Client: The target is a Death domain-containing protein from Clostridia: MKPEKNQGGLLIRLQELAGCQYLSDLHNSFYIEDVLYALRRINIASYSLDEWREAIRYILGEDLECGSGVEAVEMLIKKLRDV

The starting binder is: SDLTDDEIADFVRDRIRNMFRAAVRRYRTGMREASSGAEADEVRDFFYRRLARIRRYWNDFADELAREEGNPRLARRIRRITRELRRAALAAIQ

Structure prediction before any mutation:
Amino acid sequence: MKPEKNQGGLLIRLQELAGCQYLSDLHNSFYIEDVLYALRRINIASYSLDEWREAIRYILGEDLECGSGVEAVEMLIKKLRDV
Amino acid sequence: SDLTDDEIADFVRDRIRNMFRAAVRRYRTGMREASSGAEADEVRDFFYRRLARIRRYWNDFADELAREEGNPRLARRIRRITRELRRAALAAIQ
């Protein structure tokens, strides 16, 4: 069995920083403050724009456009605070 | 197919334990990485807020079991488990 490369690491890293037991906890409203904490600590530049677009879809359940990781983080923070 | 009260309590205990343990781990990491008193204060404040949120979440779950599901015995067990594990988390950061 060959070692697997860490793929789609953004959601896993957010899960780790938020302290979530399951990936699906990332879109559970109980964890909103924890996800906000993770967004403030994540290294934005380490992840591709496609990864950020996927994170928006997964966490918010919406197809929102973003042109950069910084914009994605700003959008996520704004949307999570409005819930 | 149906879970007994003991099976539900075991699943819930594991879930509660993981939530409090994650809070303790984040506290420890945050305190180790804090480079100022303000950062350390933020880490501490976040820890206490998270513990309060965990307690409220599981007390609300217990309230639903008592009122909506008619199972006040299981509700009391879950409140007791939550209280005990919260106490352990507080002790872990002393």
């Amino acid at each position: 069995m060959k070692p697997e490369k860490n793929q789609g690491g953004l959601l896993i890293r957010l899960q780790e920083l938020a302290g979530c037991q399951y990936l699906s906890d990332l879109h559970n409203s109980f964890y909103i403050e924890d996800v906000l904490y993770a967004l403030r600590r994540i290294n934005i530049a380490s992840y591709s724009l496609d990864e950020w677009r996927e994170a928006i879809r997964y966490i918010l359940g919406e197809d929102l456009e973003c042109g950069s990781g910084v914009e994605a983080v700003e959008m996520l923070i704004k949307k999570l605070r409005d819930v | 197919s149906d879970l007994t009260d003991d099976e539900i309590a075991d699943f819930v205990r594991d879930r509660i334990r993981n939530m409090f343990r994650a809070a303790v781990r984040r506290y420890r990491t945050g305190m180790r990485e804090a480079s100022s008193g303000a950062e350390a204060d933020e880490v501490r404040d976040f820890f206490y807020r998270r513990l309060a949120r965990i307690r409220r979440y599981w007390n609300d779950f217990a309230d639903e079991l008592a009122r909506e599901e008619g199972n006040p015995r299981l509700a009391r067990r879950i409140r007791r488990i939550t209280r005990e594990l919260r106490r352990a988390a507080l002790a872990a950061i002393q």

Consultant: Every structure and outcome here is a prediction rather than a measurement, and real binding may differ.

Client: Binder Ala22 touches target Gly19, while binder Arg50 hydrogen-bonds to that glycine's backbone and pairs with target Asp34. Does Ala22Leu/Arg50Lys cost us any binding?

Consultant: No, predicted binding improves, making this the running best. Leu22 spans target Gly19, Cys20 and Gln21, and Lys50 keeps the salt bridge. Leucine's wider coverage may explain the gain, though neither substitution is isolated.

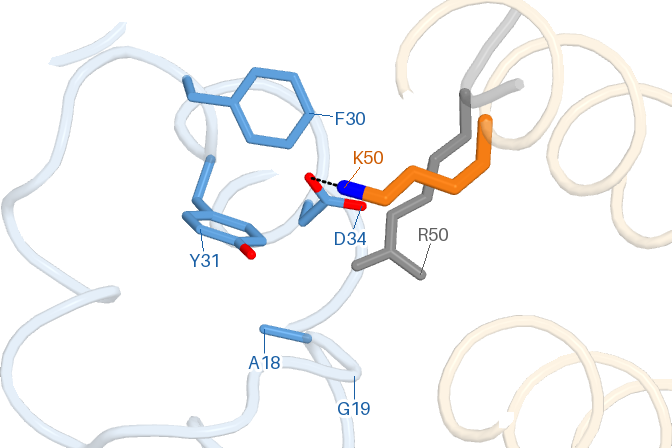
Arg50Lys near target Gly19 and Asp34, with the old side chain gray, the new one orange and target residues blue. Here and below, any dashes link polar atoms that lie close in one sampled model; some don't hold up in repeat predictions, and the text doesn't count them.

Client: Binder Arg15 hydrogen-bonds to target Gln21, rests on Tyr22 and pairs with Asp25. Binder Phe46 lies against target Glu33, Asp34 and Tyr37. In what direction, if any, would Arg15Ile/Phe46His move binding?

Consultant: Sharply downward, in the prediction. Ile15 makes no lasting contact, while His46 still meets target Asp34 and Tyr37. Losing arginine's polar contacts is a plausible cause.

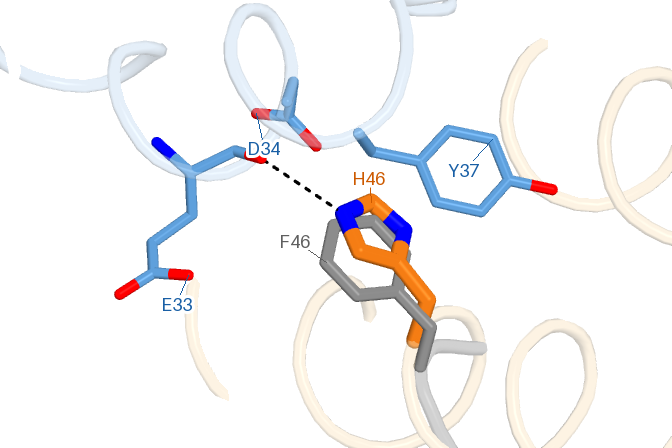
Phe46His beside target Glu33, Asp34 and Tyr37.

Client: What's the verdict on Phe46Asp/Tyr57Leu, replacing that same phenylalanine and a tyrosine resting on target Phe30?

Consultant: Unfavourable, with weaker predicted binding. Leu57 still touches target Phe30, but Asp46 keeps only target Tyr37, and binder Glu42 loses its salt bridge to target Arg40. A negative charge probably sits poorly beside the target's acidic Glu33 and Asp34.

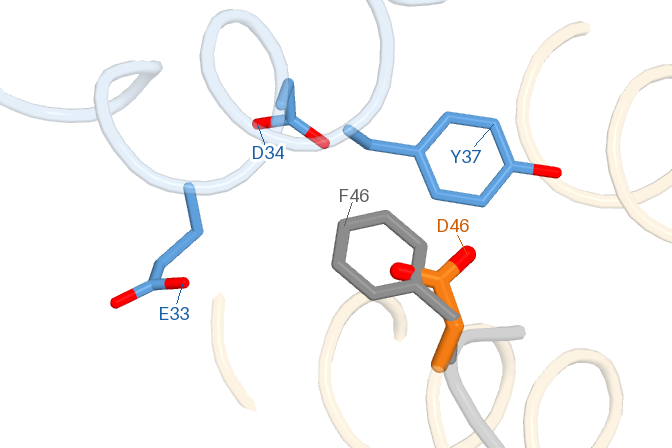
Phe46Asp beside target Glu33, Asp34 and Tyr37.

Client: Does Glu42Leu/Phe46Tyr cost anything, given that bridge to target Arg40 and the phenylalanine's packing?

Consultant: No cost; predicted binding holds, and the running best stays. Leu42 leans on target Arg40, while Tyr46 hydrogen-bonds to it and touches target Tyr37. These contacts may offset those lost.

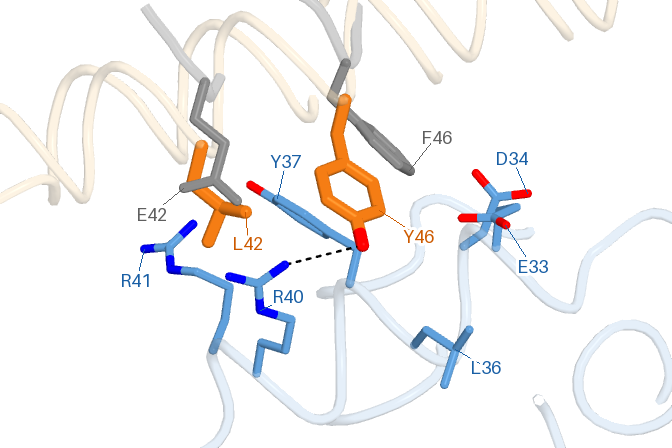
Glu42Leu/Phe46Tyr near target Tyr37 and Arg40.

Client: Binder Asn18 touches target Gln21, and binder Phe46 still covers the acidic pair and Tyr37 of the target. Which way, if any, would Asn18His/Phe46Met move binding?

Consultant: Downward, as modelled. His18 keeps the same partner, but Met46 misses target Asp34, and new salt bridges from binder Arg49 and Arg53 to target Glu33 don't compensate. Position 46 may prefer a ring, though His18 could share the blame.

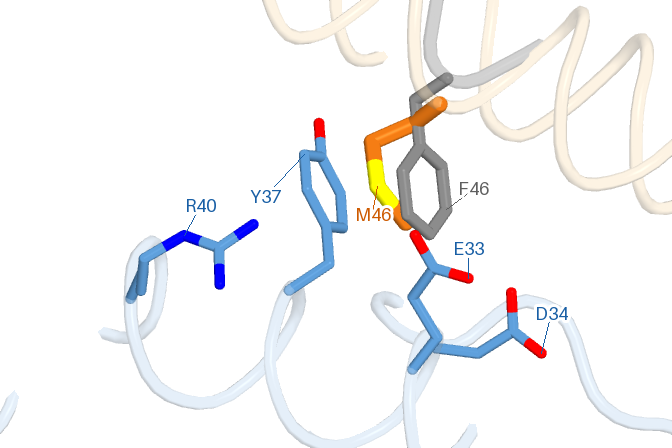
Phe46Met near target Glu33, Asp34 and Tyr37.

Client: What's the verdict on Asn18Leu/Met19Thr, where the old residues touch target Gln21 and Phe30 respectively?

Consultant: Strongly unfavourable for predicted binding, with no reliable placement of the binder to read contacts from. Short, branched threonine may be unable to replace methionine against the aromatic ring.

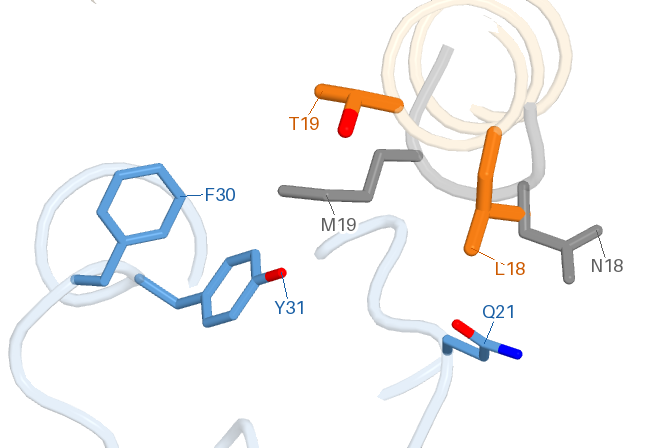
Asn18Leu/Met19Thr with target Gln21, Phe30 and Tyr31.

Client: Does Met19Arg/Phe46Val cost us binding? Those positions cover target Phe30 and the patch around target Tyr37.

Consultant: Yes, a large loss is predicted, again without a dependable bound structure. Charging a hydrophobic contact and shrinking a ring to valine could each contribute.

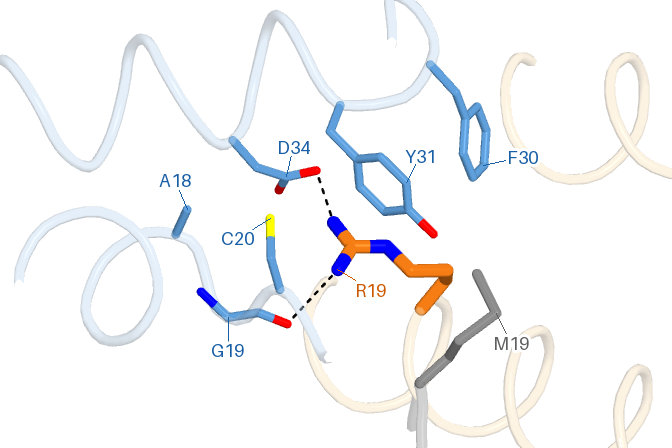
Met19Arg with target Phe30, Tyr31 and Asp34.

Client: Binder Arg26 hydrogen-bonds to the backbone of target Ala18, touches Tyr37 and pairs with Asp34. Binder Ser35, in a loop, has no stable contact. Where, if anywhere, would Arg26Val/Ser35Arg move binding?

Consultant: Far upward in the prediction, so both substitutions join the running best. Val26 touches only target Tyr37, Arg35 has no stable partner, and binder Arg53 regains a salt bridge to target Glu33. A compact hydrophobic residue may suit Tyr37, but the contacts don't explain so large a gain or show which substitution earns it.

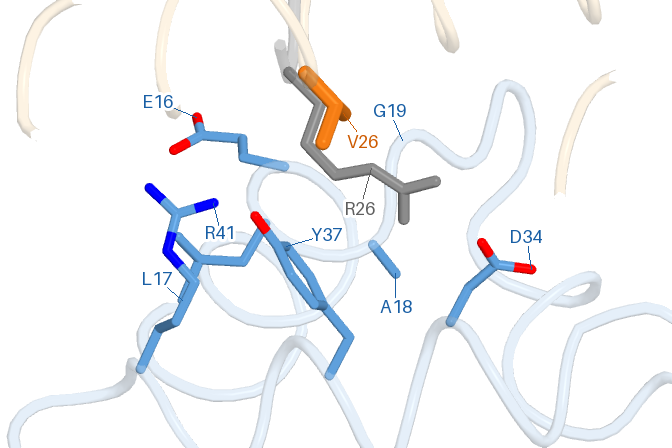
Arg26Val near target Ala18, Asp34 and Tyr37.

Client: What's the verdict on Tyr57Arg, which replaces a ring lying on target Phe30?

Consultant: Neutral. Predicted binding is about unchanged, and Tyr57 stays. Arg57 also lies on Phe30, so its long side chain can probably stand in for the ring.

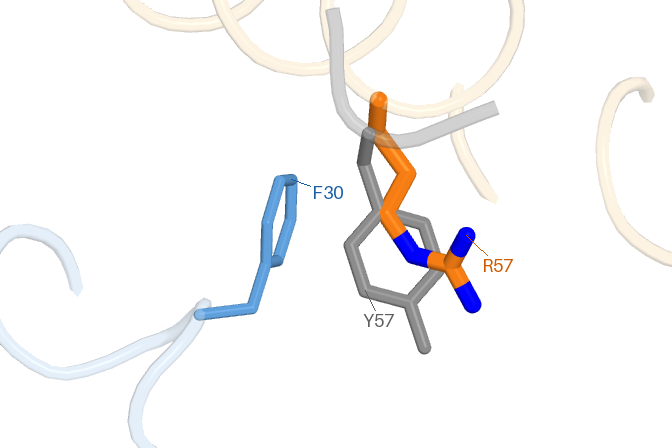
Tyr57Arg beside target Phe30.

Client: Binder Met19 sits against target Phe30, and binder Arg49 only grazes target Glu33. Does Met19Leu/Arg49Lys cost anything?

Consultant: Yes, predicted binding drops steeply. Leu19 leaves Phe30 and just brushes target Tyr31, Lys49 has no lasting contact, and packing thins at binder positions 18, 46 and 50. Since Arg49 was hardly engaged, the loss of methionine's flexible, unbranched reach is the likelier cause.

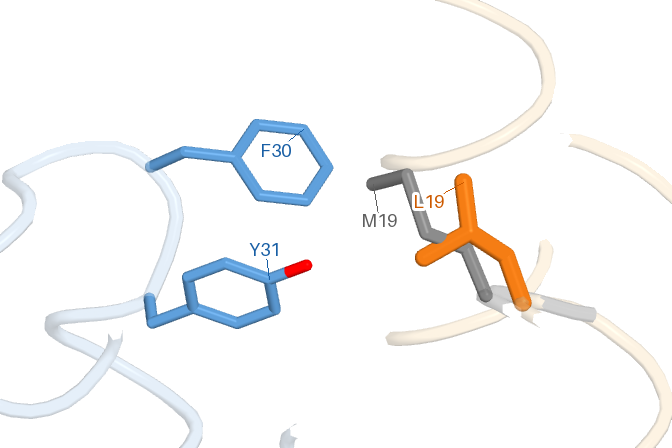
Met19Leu beside target Phe30 and Tyr31.

Client: Binder Arg53 lies on target Phe30, hydrogen-bonds to its backbone and bridges to target Glu33 and Asp34, which binder Phe46 also touches. In what direction, if any, would Phe46Trp/Arg53Tyr move binding?

Consultant: Far downward, as predicted binding goes, and no trustworthy complex emerges. Removing the positive charge probably hurts, and tryptophan's bulk may too.

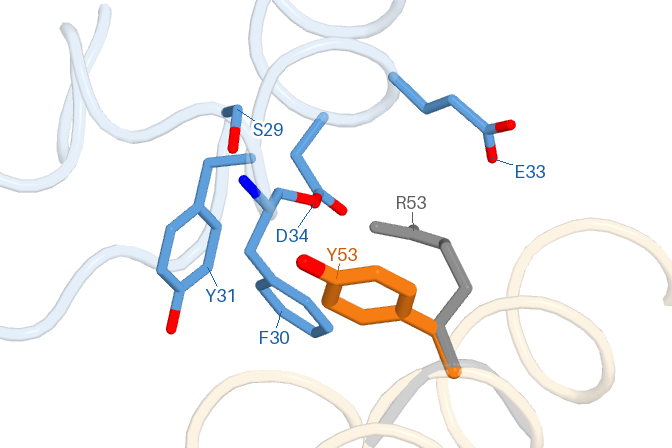
Arg53Tyr, with the variant laid onto the earlier design's pose, near target Phe30, Glu33 and Asp34.

Client: What's the verdict on Arg15His/Arg53Tyr? One arginine holds target Gln21, Tyr22 and Asp25, the other target Phe30 and the acidic pair.

Consultant: Unfavourable, with much weaker predicted binding. His15 has no stable contact, and Tyr53 only rests on target Phe30. Both positions lose their salt bridges and hydrogen bonds, so either could be responsible.

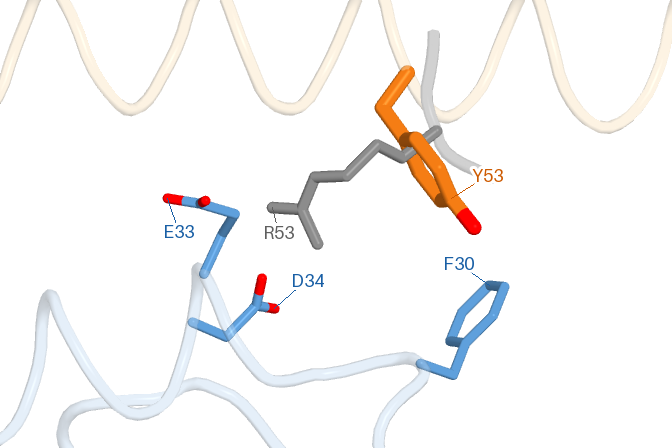
Arg53Tyr beside target Phe30, Glu33 and Asp34.

Client: Does Arg53Leu alone cost us binding at that same patch around target Phe30?

Consultant: Yes, the predicted loss is large. Leu53 merely skims Phe30. This isolates Arg53 as important, probably because it combines reach, a hydrogen bond to the backbone and a charge matching both acids.

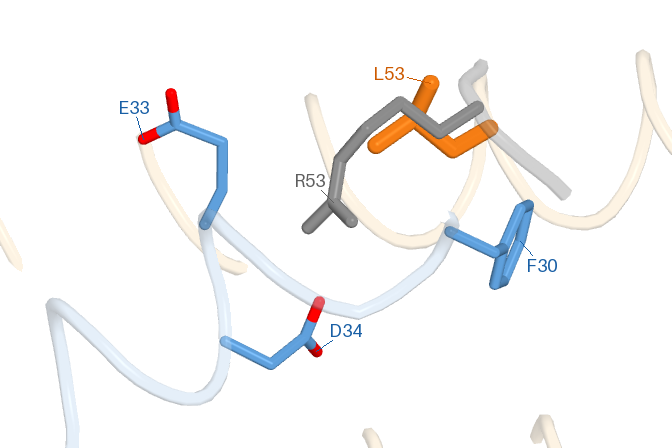
Arg53Leu beside target Phe30, Glu33 and Asp34.

Client: With binder Arg15 on target Gln21, Tyr22 and Asp25, and binder Val26 on target Tyr37, which way, if any, would Arg15Lys/Val26Trp move binding?

Consultant: Steeply downward, as modelled. Lys15 keeps the charge but no steady contact. Trp26 touches target Gly19 and Tyr37 and hydrogen-bonds to the Leu17 backbone, yet binder Asn18 and Lys50 lose packing. The large ring may push the surfaces apart, though its effect can't be separated from lysine's.

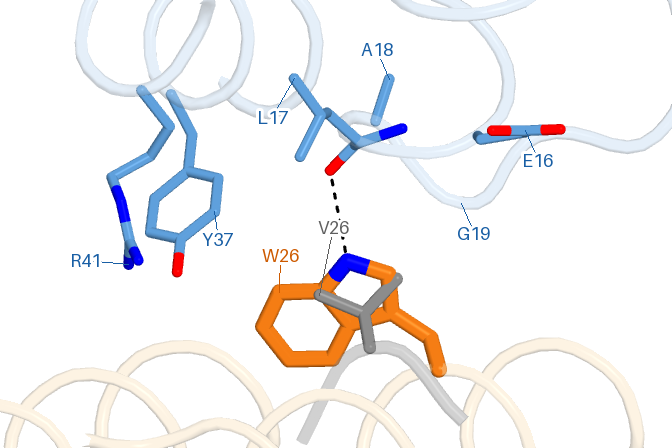
Val26Trp near target Leu17, Gly19 and Tyr37.

Client: What's the verdict on Arg15Gln/Val43Ile, changing that same arginine and a valine that grazes target Tyr37?

Consultant: Neutral in the prediction, so neither is kept. Gln15 just brushes target Gln21 and Tyr22, as Ile43 does target Tyr37 and Arg41. The salt bridge to target Asp25 thus seems dispensable, and the contacts don't clearly explain why the other variants at position 15 fare so badly.

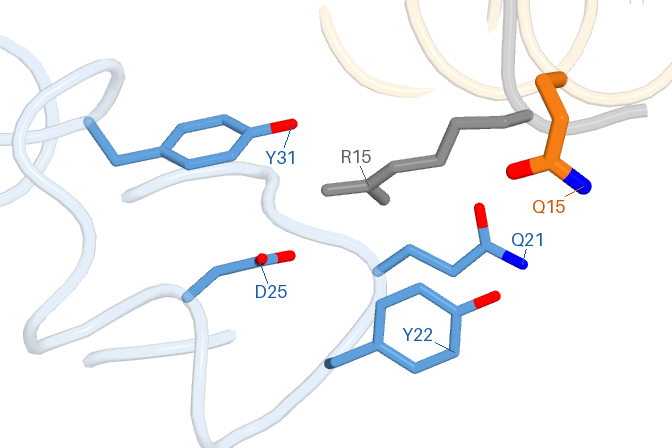
Arg15Gln near target Gln21, Tyr22 and Asp25.

Client: Does Phe46His by itself cost anything, where the ring meets target Glu33, Asp34 and Tyr37?

Consultant: No, it gains predicted binding and becomes the running best. His46 lies against target Asp34 and Tyr37 and adds a hydrogen bond to Asp34, while binder Arg15 gains one to target Tyr31. A small polar ring probably suits this partly acidic, partly aromatic patch. That points to Ile15 in the Arg15Ile/Phe46His loss, although the surrounding design has changed.

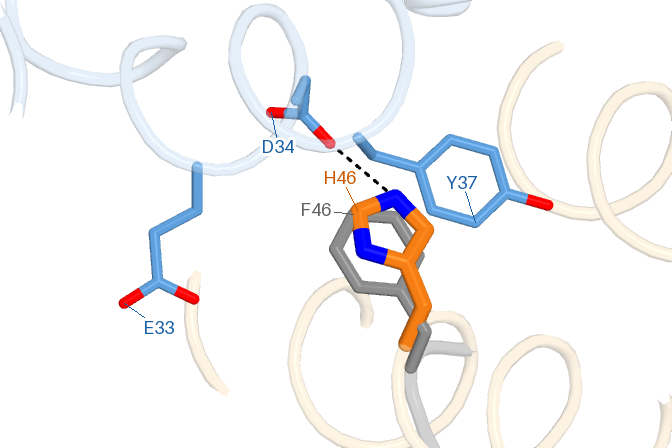
Phe46His beside target Glu33, Asp34 and Tyr37.

Client: Binder Glu39 hardly reaches target Arg41, and binder Lys50 touches target Phe30 and pairs with Asp34. In what direction, if any, would Glu39Asp/Lys50Arg move binding?

Consultant: No direction; predicted binding stays put, as does the running best. Asp39 bridges to target Arg41, and Arg50 keeps target Asp34 while hydrogen-bonding to the backbone of Ala18 and Gly19. Binder Arg15, however, lets go of target Tyr22, Asp25 and Tyr31, perhaps cancelling the gains.

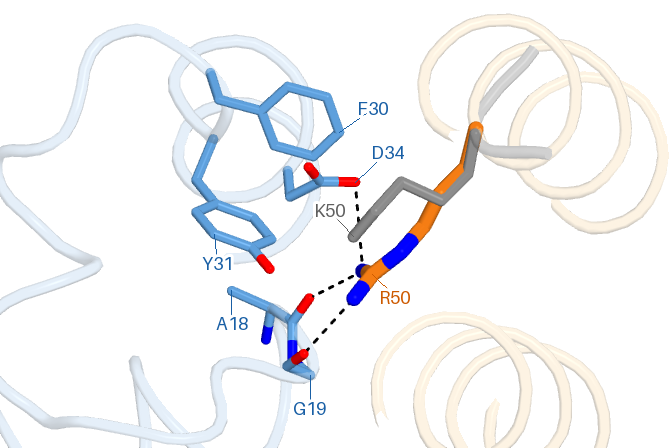
Lys50Arg near target Ala18, Gly19 and Asp34.

Client: In the running best, binder Arg15 contacts target Gln21, Tyr22, Asp25 and Tyr31, and binder Val43 grazes target Tyr37 and Arg41. What's the verdict on Arg15Gln/Val43Gln?

Consultant: Neutral. Predicted binding is about the same, and neither is kept. Gln15 makes only glancing contacts, but Gln43 hydrogen-bonds to target Tyr37 and binder Asn18 to target Gln21, which may compensate.

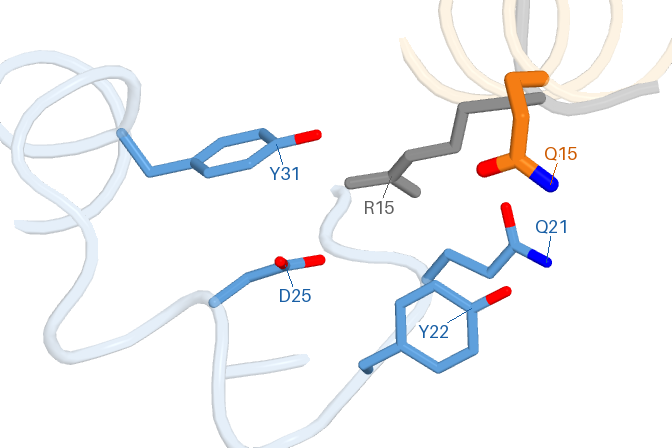
Arg15Gln near target Gln21, Tyr22, Asp25 and Tyr31.

Client: Which design is best overall?

Consultant: The one carrying Ala22Leu/Arg26Val/Ser35Arg/Phe46His/Arg50Lys, which has a confidently modelled interface and far better predicted binding than the start: SDLTDDEIADFVRDRIRNMFRLAVRVYRTGMREARSGAEADEVRDHFYRKLARIRRYWNDFADELAREEGNPRLARRIRRITRELRRAALAAIQ

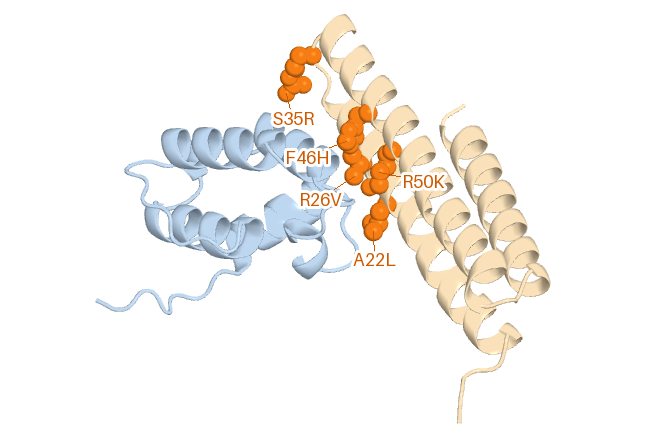
The final complex, with the target pale blue, the binder pale orange and side chains that differ from the start as orange spheres.

Client: What does this target want from a binder?

Consultant: The predictions favour two helices covering target Phe30, Glu33, Asp34 and Tyr37. On the binder's second helix, they favour arginine at 53, histidine over phenylalanine at 46, and lysine or arginine at 50 facing the acid, while 57 accepts tyrosine or arginine. On the first helix, the evidence comes from paired substitutions and favours methionine at 19 against target Phe30, leucine at 22 on the target's Gly19 loop, compact valine at 26 against target Tyr37, and arginine or glutamine at 15.

They argue most clearly against replacing Arg53 with an uncharged residue. Less certainly, they disfavour replacing Met19, an acid or a side chain without a ring at 46, tryptophan at 26 or 46, and isoleucine, histidine or lysine at 15.